# An antibody Fv against a sigma factor-like helix-turn-helix protein

The surface this antibody covers is largely helical and polar, with acidic side chains on either side of a short turn that offers exposed backbone. It belongs to a sigma factor-like helix-turn-helix DNA-binding protein from Enterobacterales, possibly just one domain of it.

Target sequence: MSLKKADIDRLVNVLNDVVEQSSSAQNRSFYRAQPPEVQREIMQNAYNSGMTVKDISEVTGVATSTVYSKIRSSRS

Starting Fv: VH: DVKLQESGGGLVQPGGSLKLSCAASGFTVSDYIMSWVRQTPEKRLEWVAYIHKRSKRTYYPDTVKGRFTISRDNAKNTLYLQMNSLKEDTAMYYCARADYVNGKHIGMGVWGAGTTVTVSS VL: DIQMTQSPSSLSASLGGKVTITCKASQDVLGRLAWYQHKPGKGPRLLIHYASSLQPGIPSRFSGSGSGRDYSFSISNLEPEDIATYYCLQNSNLPTFGGGTKLEIK

The predicted pose of the binder on its target:
């Protein structure tokens, strides 16, 4: 992995906007093409912005159990 | 200059409805998570609504879910709070804009001065 | 819902002194803890984000620390303009505020 933290944060910002606007197959494929640390940060940022794990699962195509395992969350 | 200005507060009877407005200038409301937060007479701050940037996703605490609806009009750059079935809702209502560091939400950093809602029989 | 227990509810201190306010979360809030100052007639003012990061323009006499469920906020060299009510906010997901601390200068 050669991505720096600043580049990861910039990419996450752009991708979160795209993912939040649409849950299309194209957005899910684009999300899945990202490195694992970018994927985790996208999900984490969405969670910290108030999205439920169900919402995150819907927009990313990742199973809810996998979302829970990848992010740090306040389980209800 | 980045500014938020609330309006539409007033006196309303229990069971009534009221719609608050928040005019924004200096930024585009759809680029940010926008919020409504209220201060009760007991001086407690309570978050009452989120609307996500560039999306129609909205979130509410259980205390107002089903009674309050946050929305925005992007053409007017204005945020709204529709409040129905009013009861223990007397408070100063603030609109607020999220702040971000490197794309991550750090809290509500821009606030209006508030508008007062009084629910009184 | 994550509950924030803020202590003390009120505080009286001398000019030039130091005060400390605490917030305890019912669950780990992942360092997503902000501190606000609120004066009558104005909207709340964000002072600190991420538990310890000062907002631009906020004097360094304001500070914050903590992790997990336990957070602290301090004001040193108290000045008259620090008379206000202070609130913590967690925003690890949907936000909740602490109960507030009313600061008075004696």
């Amino acid at each position: 992995m050669s991505l720096k933290k600043a580049d990861i944060d910039r990419l996450v910002n752009v991708l979160n906007d795209v993912v939040e606007q649409s849950s299309s197959a194209q957005n899910r494929s684009f999300y899945r093409a990202q490195p694992p640390e970018v994927q985790r940060e996208i999900m984490q940022n969405a969670y910290n912005s108030g999205m439920t794990v169900k919402d995150i699962s819907e927009v990313t195509g990742v199973a809810t159990s996998t979302v829970y395992s990848k992010i740090r969350s306040s389980r209800s | 200059d980045v500014k938020l200005q609330e309006s539409g507060g007033g006196l309303v009877q229990p069971g009534g409805s009221l719609k608050l407005s928040c005019a924004a200038s200096g930024f585009t409301v759809s680029d940010y998570i926008m919020s409504w937060v209220r201060q009760t007479p007991e001086k407690r701050l309570e978050w009452v609504a989120y609307i996500h940037k560039r999306s129609k996703r909205t979130y509410y605490p259980d205390t107002v879910k089903g009674r309050f609806t946050i929305s925005r009009d992007n053409a007017k750059n204005t945020l709204y709070l529709q409040m129905n079935s009013l009861k223990e809702d007397t408070a100063m209502y603030y609109c607020a804009r999220a702040d971000y560091v490197n794309g991550k939400h750090i809290g509500m950093g821009v606030w209006g001065a508030g508008t007062t809602v009084t629910v009184s029989s | 819902d994550i509950q924030m227990t803020q202590s003390p509810s009120s505080l009286s201190a001398s000019l030039g002194g130091k005060v400390t306010i605490t917030c305890k979360a019912s669950q780990d809030v992942l360092g997503r803890l902000a501190w606000y100052q609120h004066k009558p007639g104005k909207g709340p003012r964000l002072l600190i984000h991420y538990a310890s990061s000062l907002q631009p323009g906020i004097p360094s006499r304001f500070s914050g620390s903590g992790s997990g469920r336990d957070y602290s906020f301090s004001i040193s060299n108290l000045e008259p303009e620090d008379i206000a009510t202070y609130y913590c906010l967690q925003n690890s997901n949907l936000p909740t505020f602490g109960g507030g601390t009313k600061l008075e200068i004696k």

Numbering is sequential along each chain. Binder residues are labelled heavy or light, and all others belong to the target. Every structure and binding outcome here is a computed estimate, not a measurement.

Initially, heavy H52 and Y59 and light N93 and L94 gather around the turn from S49 to M51. Heavy K53, R54, R57 and K104 pair with target acids, while light CDR-L1 reaches R72 and S74. Each step is compared with the baseline, the best design so far, which changes only when a variant beats it.

## Step 1: heavy Y59H and K104R

With heavy Y to H at position 59 and K to R at position 104, predicted association deteriorates sharply. In the baseline, heavy Y59 in CDR-H2 lies against G50 and M51 and hydrogen-bonds to D55, while heavy K104 in CDR-H3 pairs with E41. The shorter histidine may not reach D55, but the variant has no reliable pose to confirm this.

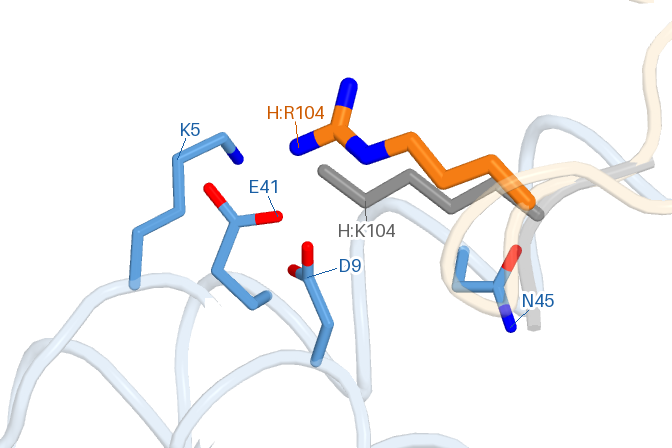
Heavy K104R overlaid on the baseline pose near K5, D9, E41 and N45, with the old side chain gray, the new one orange and target residues blue. Throughout, dashed lines are the polar contacts of just the one model drawn; the text goes by what most predictions agree on, which may be fewer bonds.

## Step 2: heavy Y100M and K104R

The variant with heavy Y to M at position 100 and K to R at position 104 is predicted to bind more weakly than the baseline. Heavy Y100 in CDR-H3 has no persistent target contact, and arginine keeps the charge that suits E41. The new pose is uncertain, and the contacts do not explain the loss.

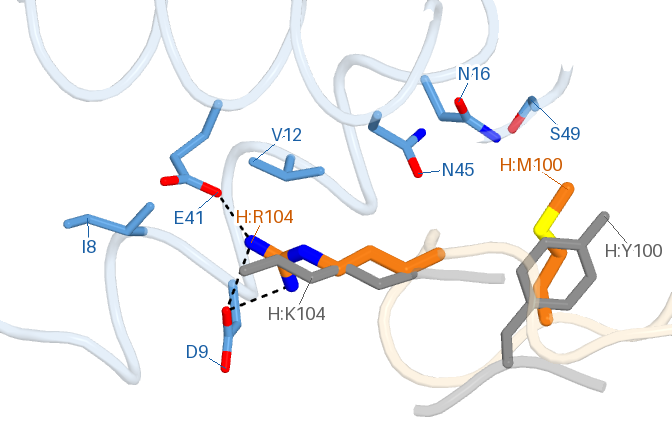
Heavy K104R and Y100M near D9, V12, E41 and N45.

## Step 3: heavy R54K, V101E and K104R

Together, heavy R to K at position 54, V to E at position 101 and K to R at position 104 seem to hurt predicted binding badly. Heavy R54 forms a salt bridge with D17 and rests on Q21, whereas heavy V101 makes no lasting contact. A new glutamate could be unwelcome near an acidic surface, although no dependable pose emerges.

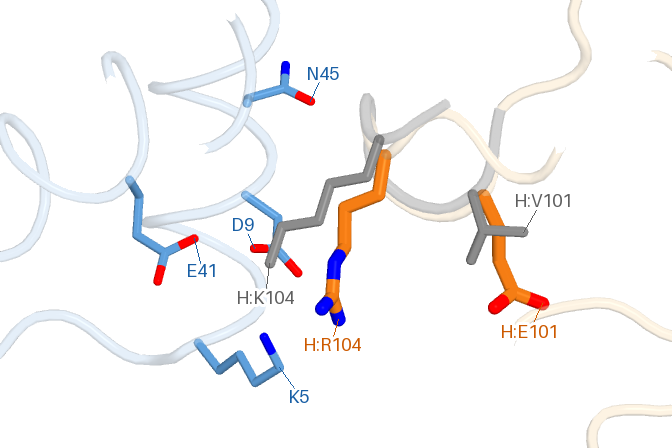
Heavy K104R and V101E overlaid on the baseline pose near K5, D9, E41 and N45.

## Step 4: heavy R54K and A98G

Relative to the baseline, heavy R to K at position 54 with A to G at position 98 is expected to bind much worse. Lysine keeps the charge facing D17 but lacks arginine's broad guanidinium group. Heavy A98 has no stable target contact, though glycine could loosen CDR-H3. With the pose unresolved, neither substitution can be singled out.

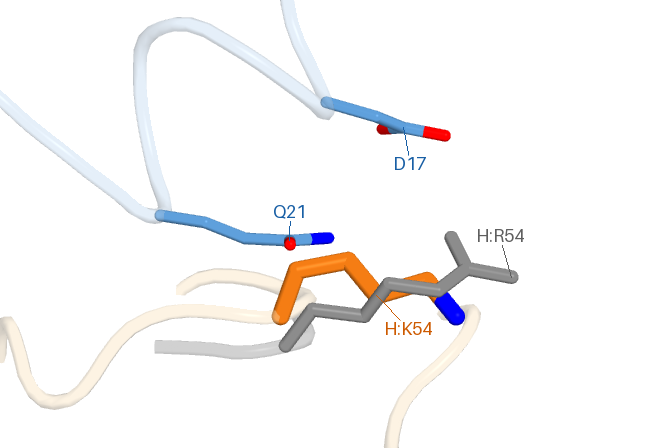
Heavy R54K overlaid on the baseline pose beside D17 and Q21.

## Step 5: heavy Y50F, light D28G and L30I

Against heavy Y to F at position 50, light D to G at position 28 and light L to I at position 30, the baseline has a large predicted advantage. Heavy Y50 only grazes S49. Light D28 hydrogen-bonds to S74 through its backbone, and light L30 leans on R72. Added flexibility and different branching may unsettle CDR-L1, but the variant cannot be placed reliably.

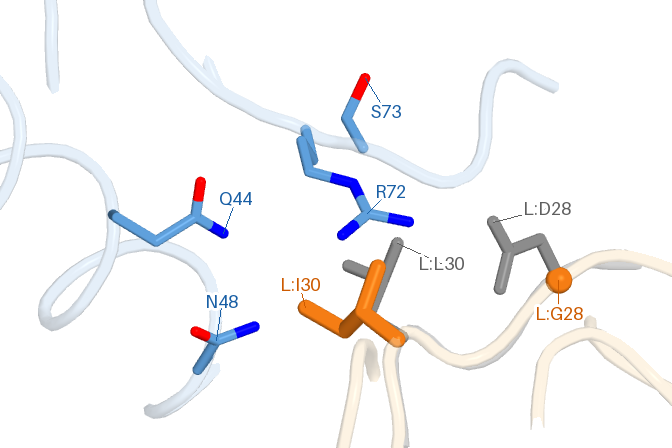
Light L30I and D28G overlaid on the baseline pose near N48, R72 and S73.

## Step 6: heavy H52K and R54Y, light N93D

With heavy H to K at position 52, heavy R to Y at position 54 and light N to D at position 93, modelled association deteriorates greatly. Heavy H52 hydrogen-bonds to the backbone of S49, and light N93 to that of Y47 and M51. Aspartate cannot donate hydrogen bonds as asparagine does, and tyrosine cannot form a salt bridge with D17. Either could matter, though the pose is doubtful.

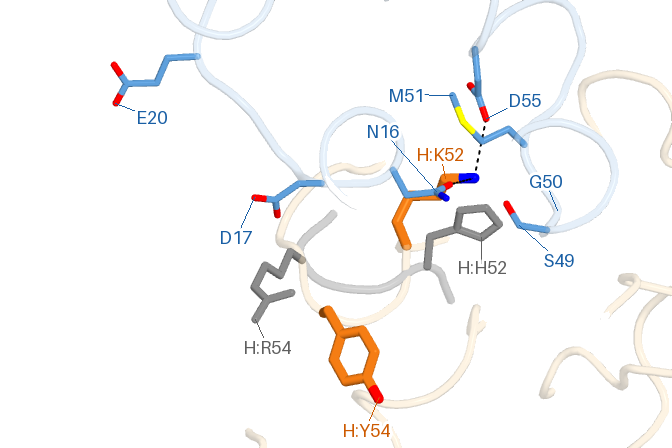
Heavy H52K and R54Y near D17, E20, S49 and M51.

## Step 7: heavy H52V, Y59N and N102R

The variant with heavy H to V at position 52, Y to N at position 59 and N to R at position 102 is predicted to bind far more weakly. It removes the rings that cover M51, and valine's side chain cannot hydrogen-bond to S49. Heavy N102 only brushes D9, which arginine might suit, but any gain is hidden in a variant with no trustworthy pose.

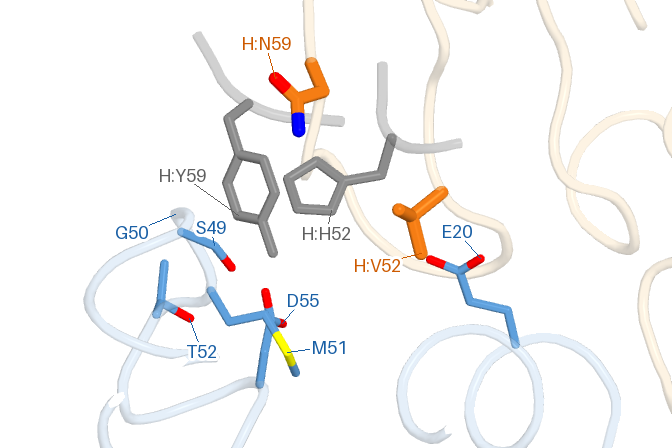
Heavy H52V and Y59N around S49, G50, M51 and D55.

## Step 8: heavy R54K and Y100M

Pairing heavy R to K at position 54 with Y to M at position 100 seems to hurt computed binding severely. Of the original residues, only heavy R54 steadily engages the target, at D17 and Q21. Its charge is preserved and the new pose is uncertain, so the cause remains open.

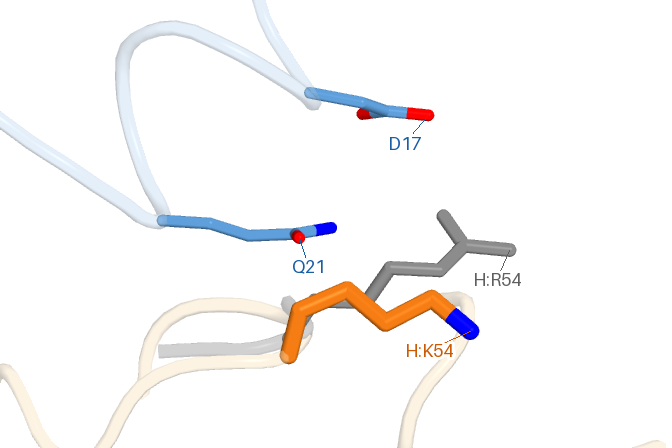
Heavy R54K overlaid on the baseline pose next to D17 and Q21.

## Step 9: heavy K104R, light N91S

Compared with the baseline, heavy K to R at position 104 with light N to S at position 91 is expected to bind much worse. Light N91 in CDR-L3 just skims N48, and arginine could in principle retain the E41 salt bridge. No convincing pose appears, and the old contacts offer little explanation.

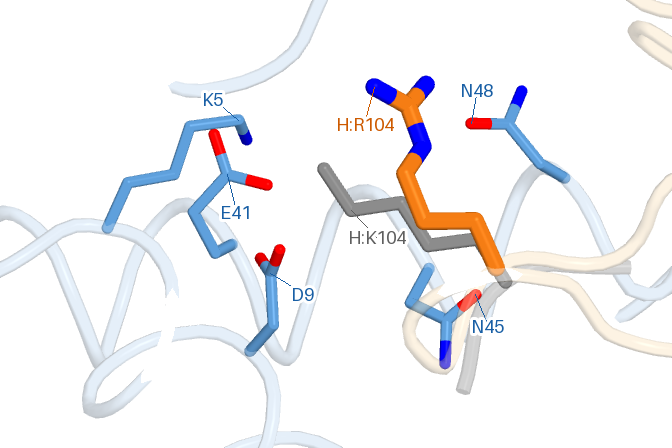
Heavy K104R overlaid on the baseline pose near D9, E41, N45 and N48.

## Step 10: heavy G103N, light L30N and S92Y

Heavy G to N at position 103, light L to N at position 30 and light S to Y at position 92 leave the baseline far ahead in predicted binding. Heavy G103 and light S92 use their backbones to hydrogen-bond to N45 and N48, respectively. Larger side chains may obstruct such close approaches, and light position 30 loses its nonpolar contact surface for R72. The pose is too uncertain to tell.

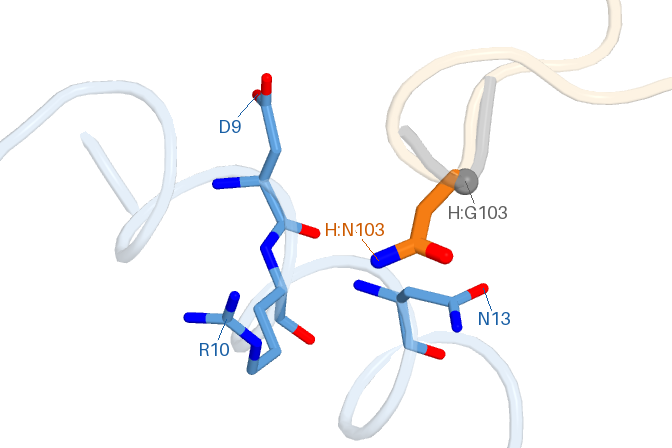
Heavy G103N overlaid on the baseline pose near D9, R10 and N13.

## Step 11: heavy K53G and K104N, light N93L

With heavy K to G at position 53, heavy K to N at position 104 and light N to L at position 93, expected association falls steeply. The charges that pair with D17 and E41 disappear, and leucine cannot reproduce the side-chain hydrogen bonds to Y47 and M51. No firm pose results, and any of these losses could contribute.

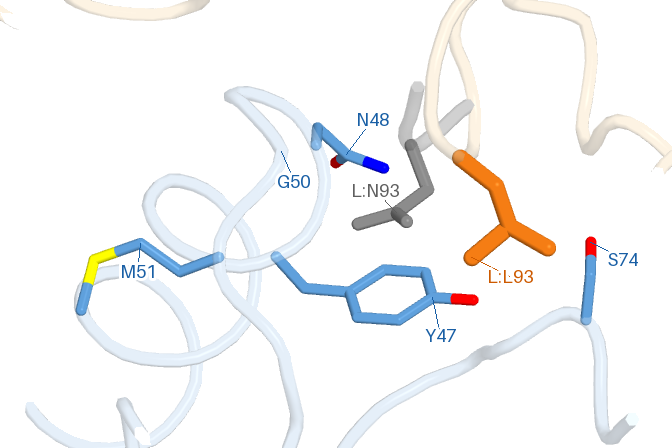
Light N93L overlaid on the baseline pose near Y47, G50 and M51.

## Step 12: heavy N102Y, light Q27D and L30Y

The variant with heavy N to Y at position 102, light Q to D at position 27 and light L to Y at position 30 is predicted to bind much more weakly. Heavy N102 lies at the fringe by D9, and light Q27 by S74 and R75. Tyrosine may be too bulky where light L30 meets R72, though no reliable pose tests this.

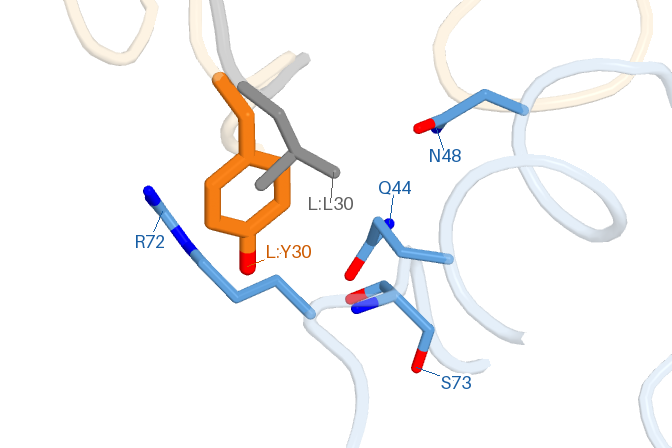
Light L30Y overlaid on the baseline pose near N48, R72 and S73.

## Step 13: heavy A98G, Y100M and K104R

Together, heavy A to G at position 98, Y to M at position 100 and K to R at position 104 seem to help predicted binding greatly. This variant becomes the baseline.

Heavy K104 pairs with E41 but sits near the like-charged K5. Heavy R104 bridges both D9 and E41 and rests on V12 and N45, a spread that suits its broad guanidinium group. The backbones of heavy G103 and H105 gain hydrogen bonds to N16 and N45, respectively.

Neither heavy G98 nor M100 steadily touches the target, yet the glycine is all that separates this variant from step 2. It may let CDR-H3 settle with the arginine between the acids. The benefit depends on context, since the same glycine features in the loss at step 4.

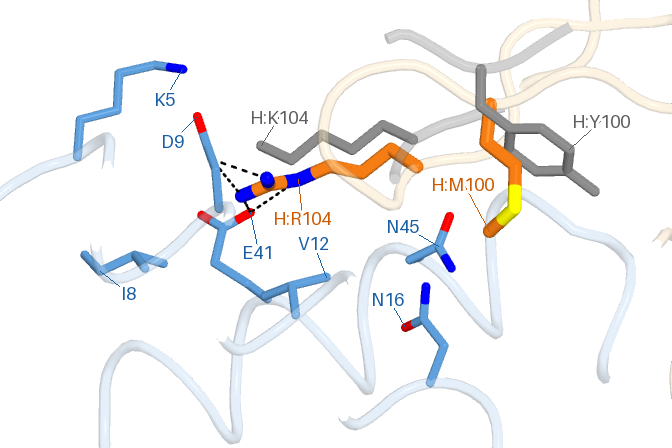
Heavy K104R and Y100M near K5, D9, V12, E41 and N45.

## Step 14: heavy R54K and T58A

Relative to the new baseline, heavy R to K at position 54 with T to A at position 58 is predicted to bind better, and both substitutions are carried forward.

Heavy position 54 gives up its D17 salt bridge and Q21 contact, instead lying against E20 and hydrogen-bonding to it through the backbone. The backbones of heavy K53 and S55 also engage E20. Heavy Y50 gains contact with G50, while heavy I33 leaves S49. Heavy position 58 has no sustained contact before or after.

CDR-H2 appears to reseat around E20. Because the same lysine occurs in the losses at steps 3, 4 and 8, the gain may depend on heavy A58, the altered CDR-H3, or both.

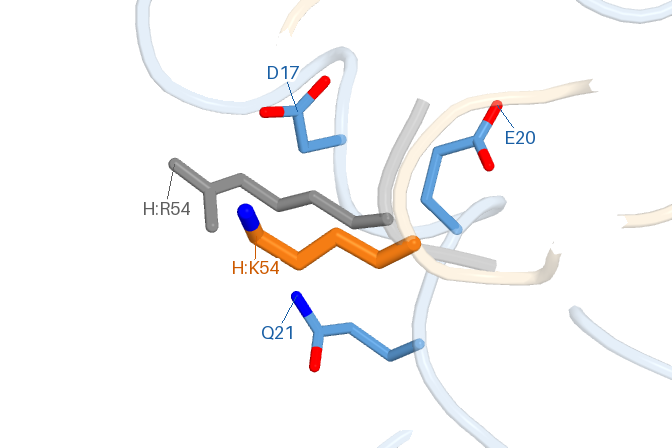
Heavy R54K beside D17, E20 and Q21.

## Step 15: heavy Y59R and G103S, light V29W

Against heavy Y to R at position 59, heavy G to S at position 103 and light V to W at position 29, the baseline holds a wide predicted lead. Arginine could pair with D55 but removes the ring over G50 and M51. Serine may crowd heavy G103's backbone bonds, now to N13 and N45, and tryptophan adds bulk where light V29 scarcely meets S74. The pose is unresolved.

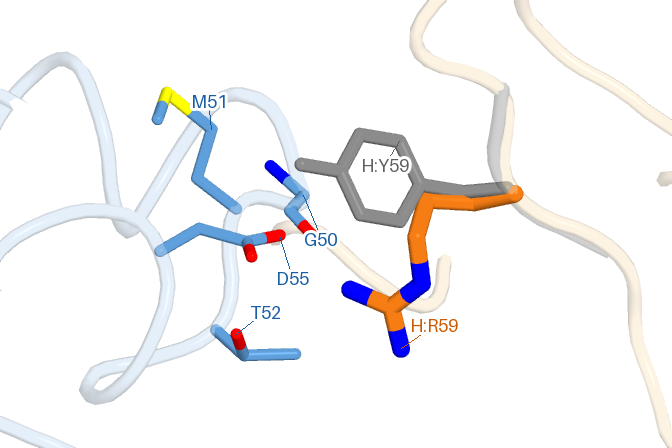
Heavy Y59R overlaid on the baseline pose near G50, M51 and D55.

## Step 16: heavy Y50F and Y59E, light D28E

With heavy Y to F at position 50, heavy Y to E at position 59 and light D to E at position 28, modelled association deteriorates sharply. Heavy Y50, now against S49 and G50, loses its hydroxyl, and light D28, bonded to S74, lengthens. Glutamate facing D55 is a plausible source of repulsion, though no dependable pose shows it.

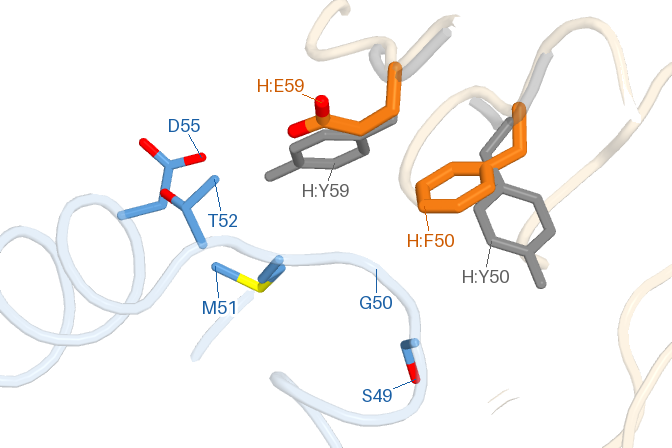
Heavy Y59E and Y50F overlaid on the baseline pose near S49, G50, M51 and D55.

## Step 17: heavy K53A and G103Y

The variant with heavy K to A at position 53 and G to Y at position 103 is expected to bind far more weakly. Alanine cannot keep the lysine's salt bridge to D17 or hydrogen bond to N16. Tyrosine may keep CDR-H3 from approaching N13 and N45, although the pose is again uncertain.

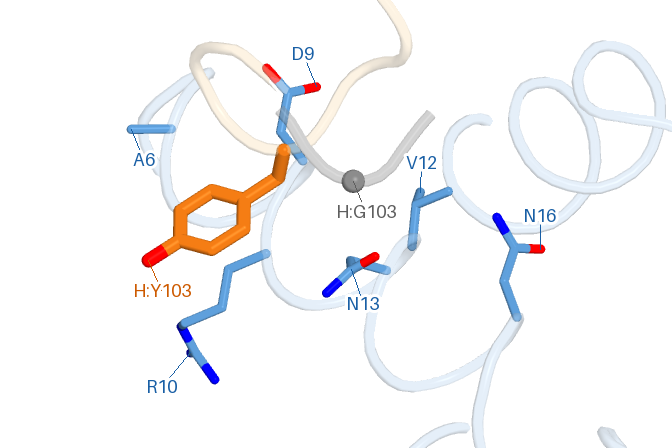
Heavy G103Y near D9, V12, N13 and N16.

## What the target wants

The best design is that of step 14, carrying heavy R54K, T58A, A98G, Y100M and K104R. It is predicted to bind far better than the starting Fv, with moderate confidence in its interface.

Final Fv: VH: DVKLQESGGGLVQPGGSLKLSCAASGFTVSDYIMSWVRQTPEKRLEWVAYIHKKSKRAYYPDTVKGRFTISRDNAKNTLYLQMNSLKEDTAMYYCARGDMVNGRHIGMGVWGAGTTVTVSS VL: DIQMTQSPSSLSASLGGKVTITCKASQDVLGRLAWYQHKPGKGPRLLIHYASSLQPGIPSRFSGSGSGRDYSFSISNLEPEDIATYYCLQNSNLPTFGGGTKLEIK

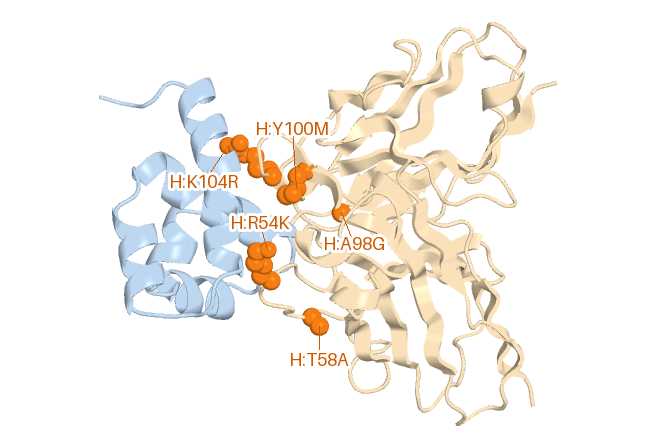
The final complex, with the target pale blue, the binder pale orange and changed side chains as orange spheres.

The predictions favor positive side chains facing the target's acids: heavy K53 at D17, heavy R57 at D55 and E58, and heavy R104 between D9 and E41, the last alongside heavy G98 and M100. E20 takes hydrogen bonds from heavy positions 52 to 55, largely through their backbone.

Around Y47 to M51, they favor rings at heavy Y50, H52 and Y59, an amide at light N93 and nonpolar packing from light L94. Light R32 and S92 hold N48, light L30 covers R72 and S73, and heavy G103 lets the backbone approach N13 and N45.

The predictions discourage adding a side chain at heavy position 103, removing the charge at heavy 53 or 104, and replacing heavy H52, heavy Y59, light L30 or light N93. These substitutions are only tested in groups, so each warning is an inference. Even conservative exchanges are best judged together with the rest of their loop.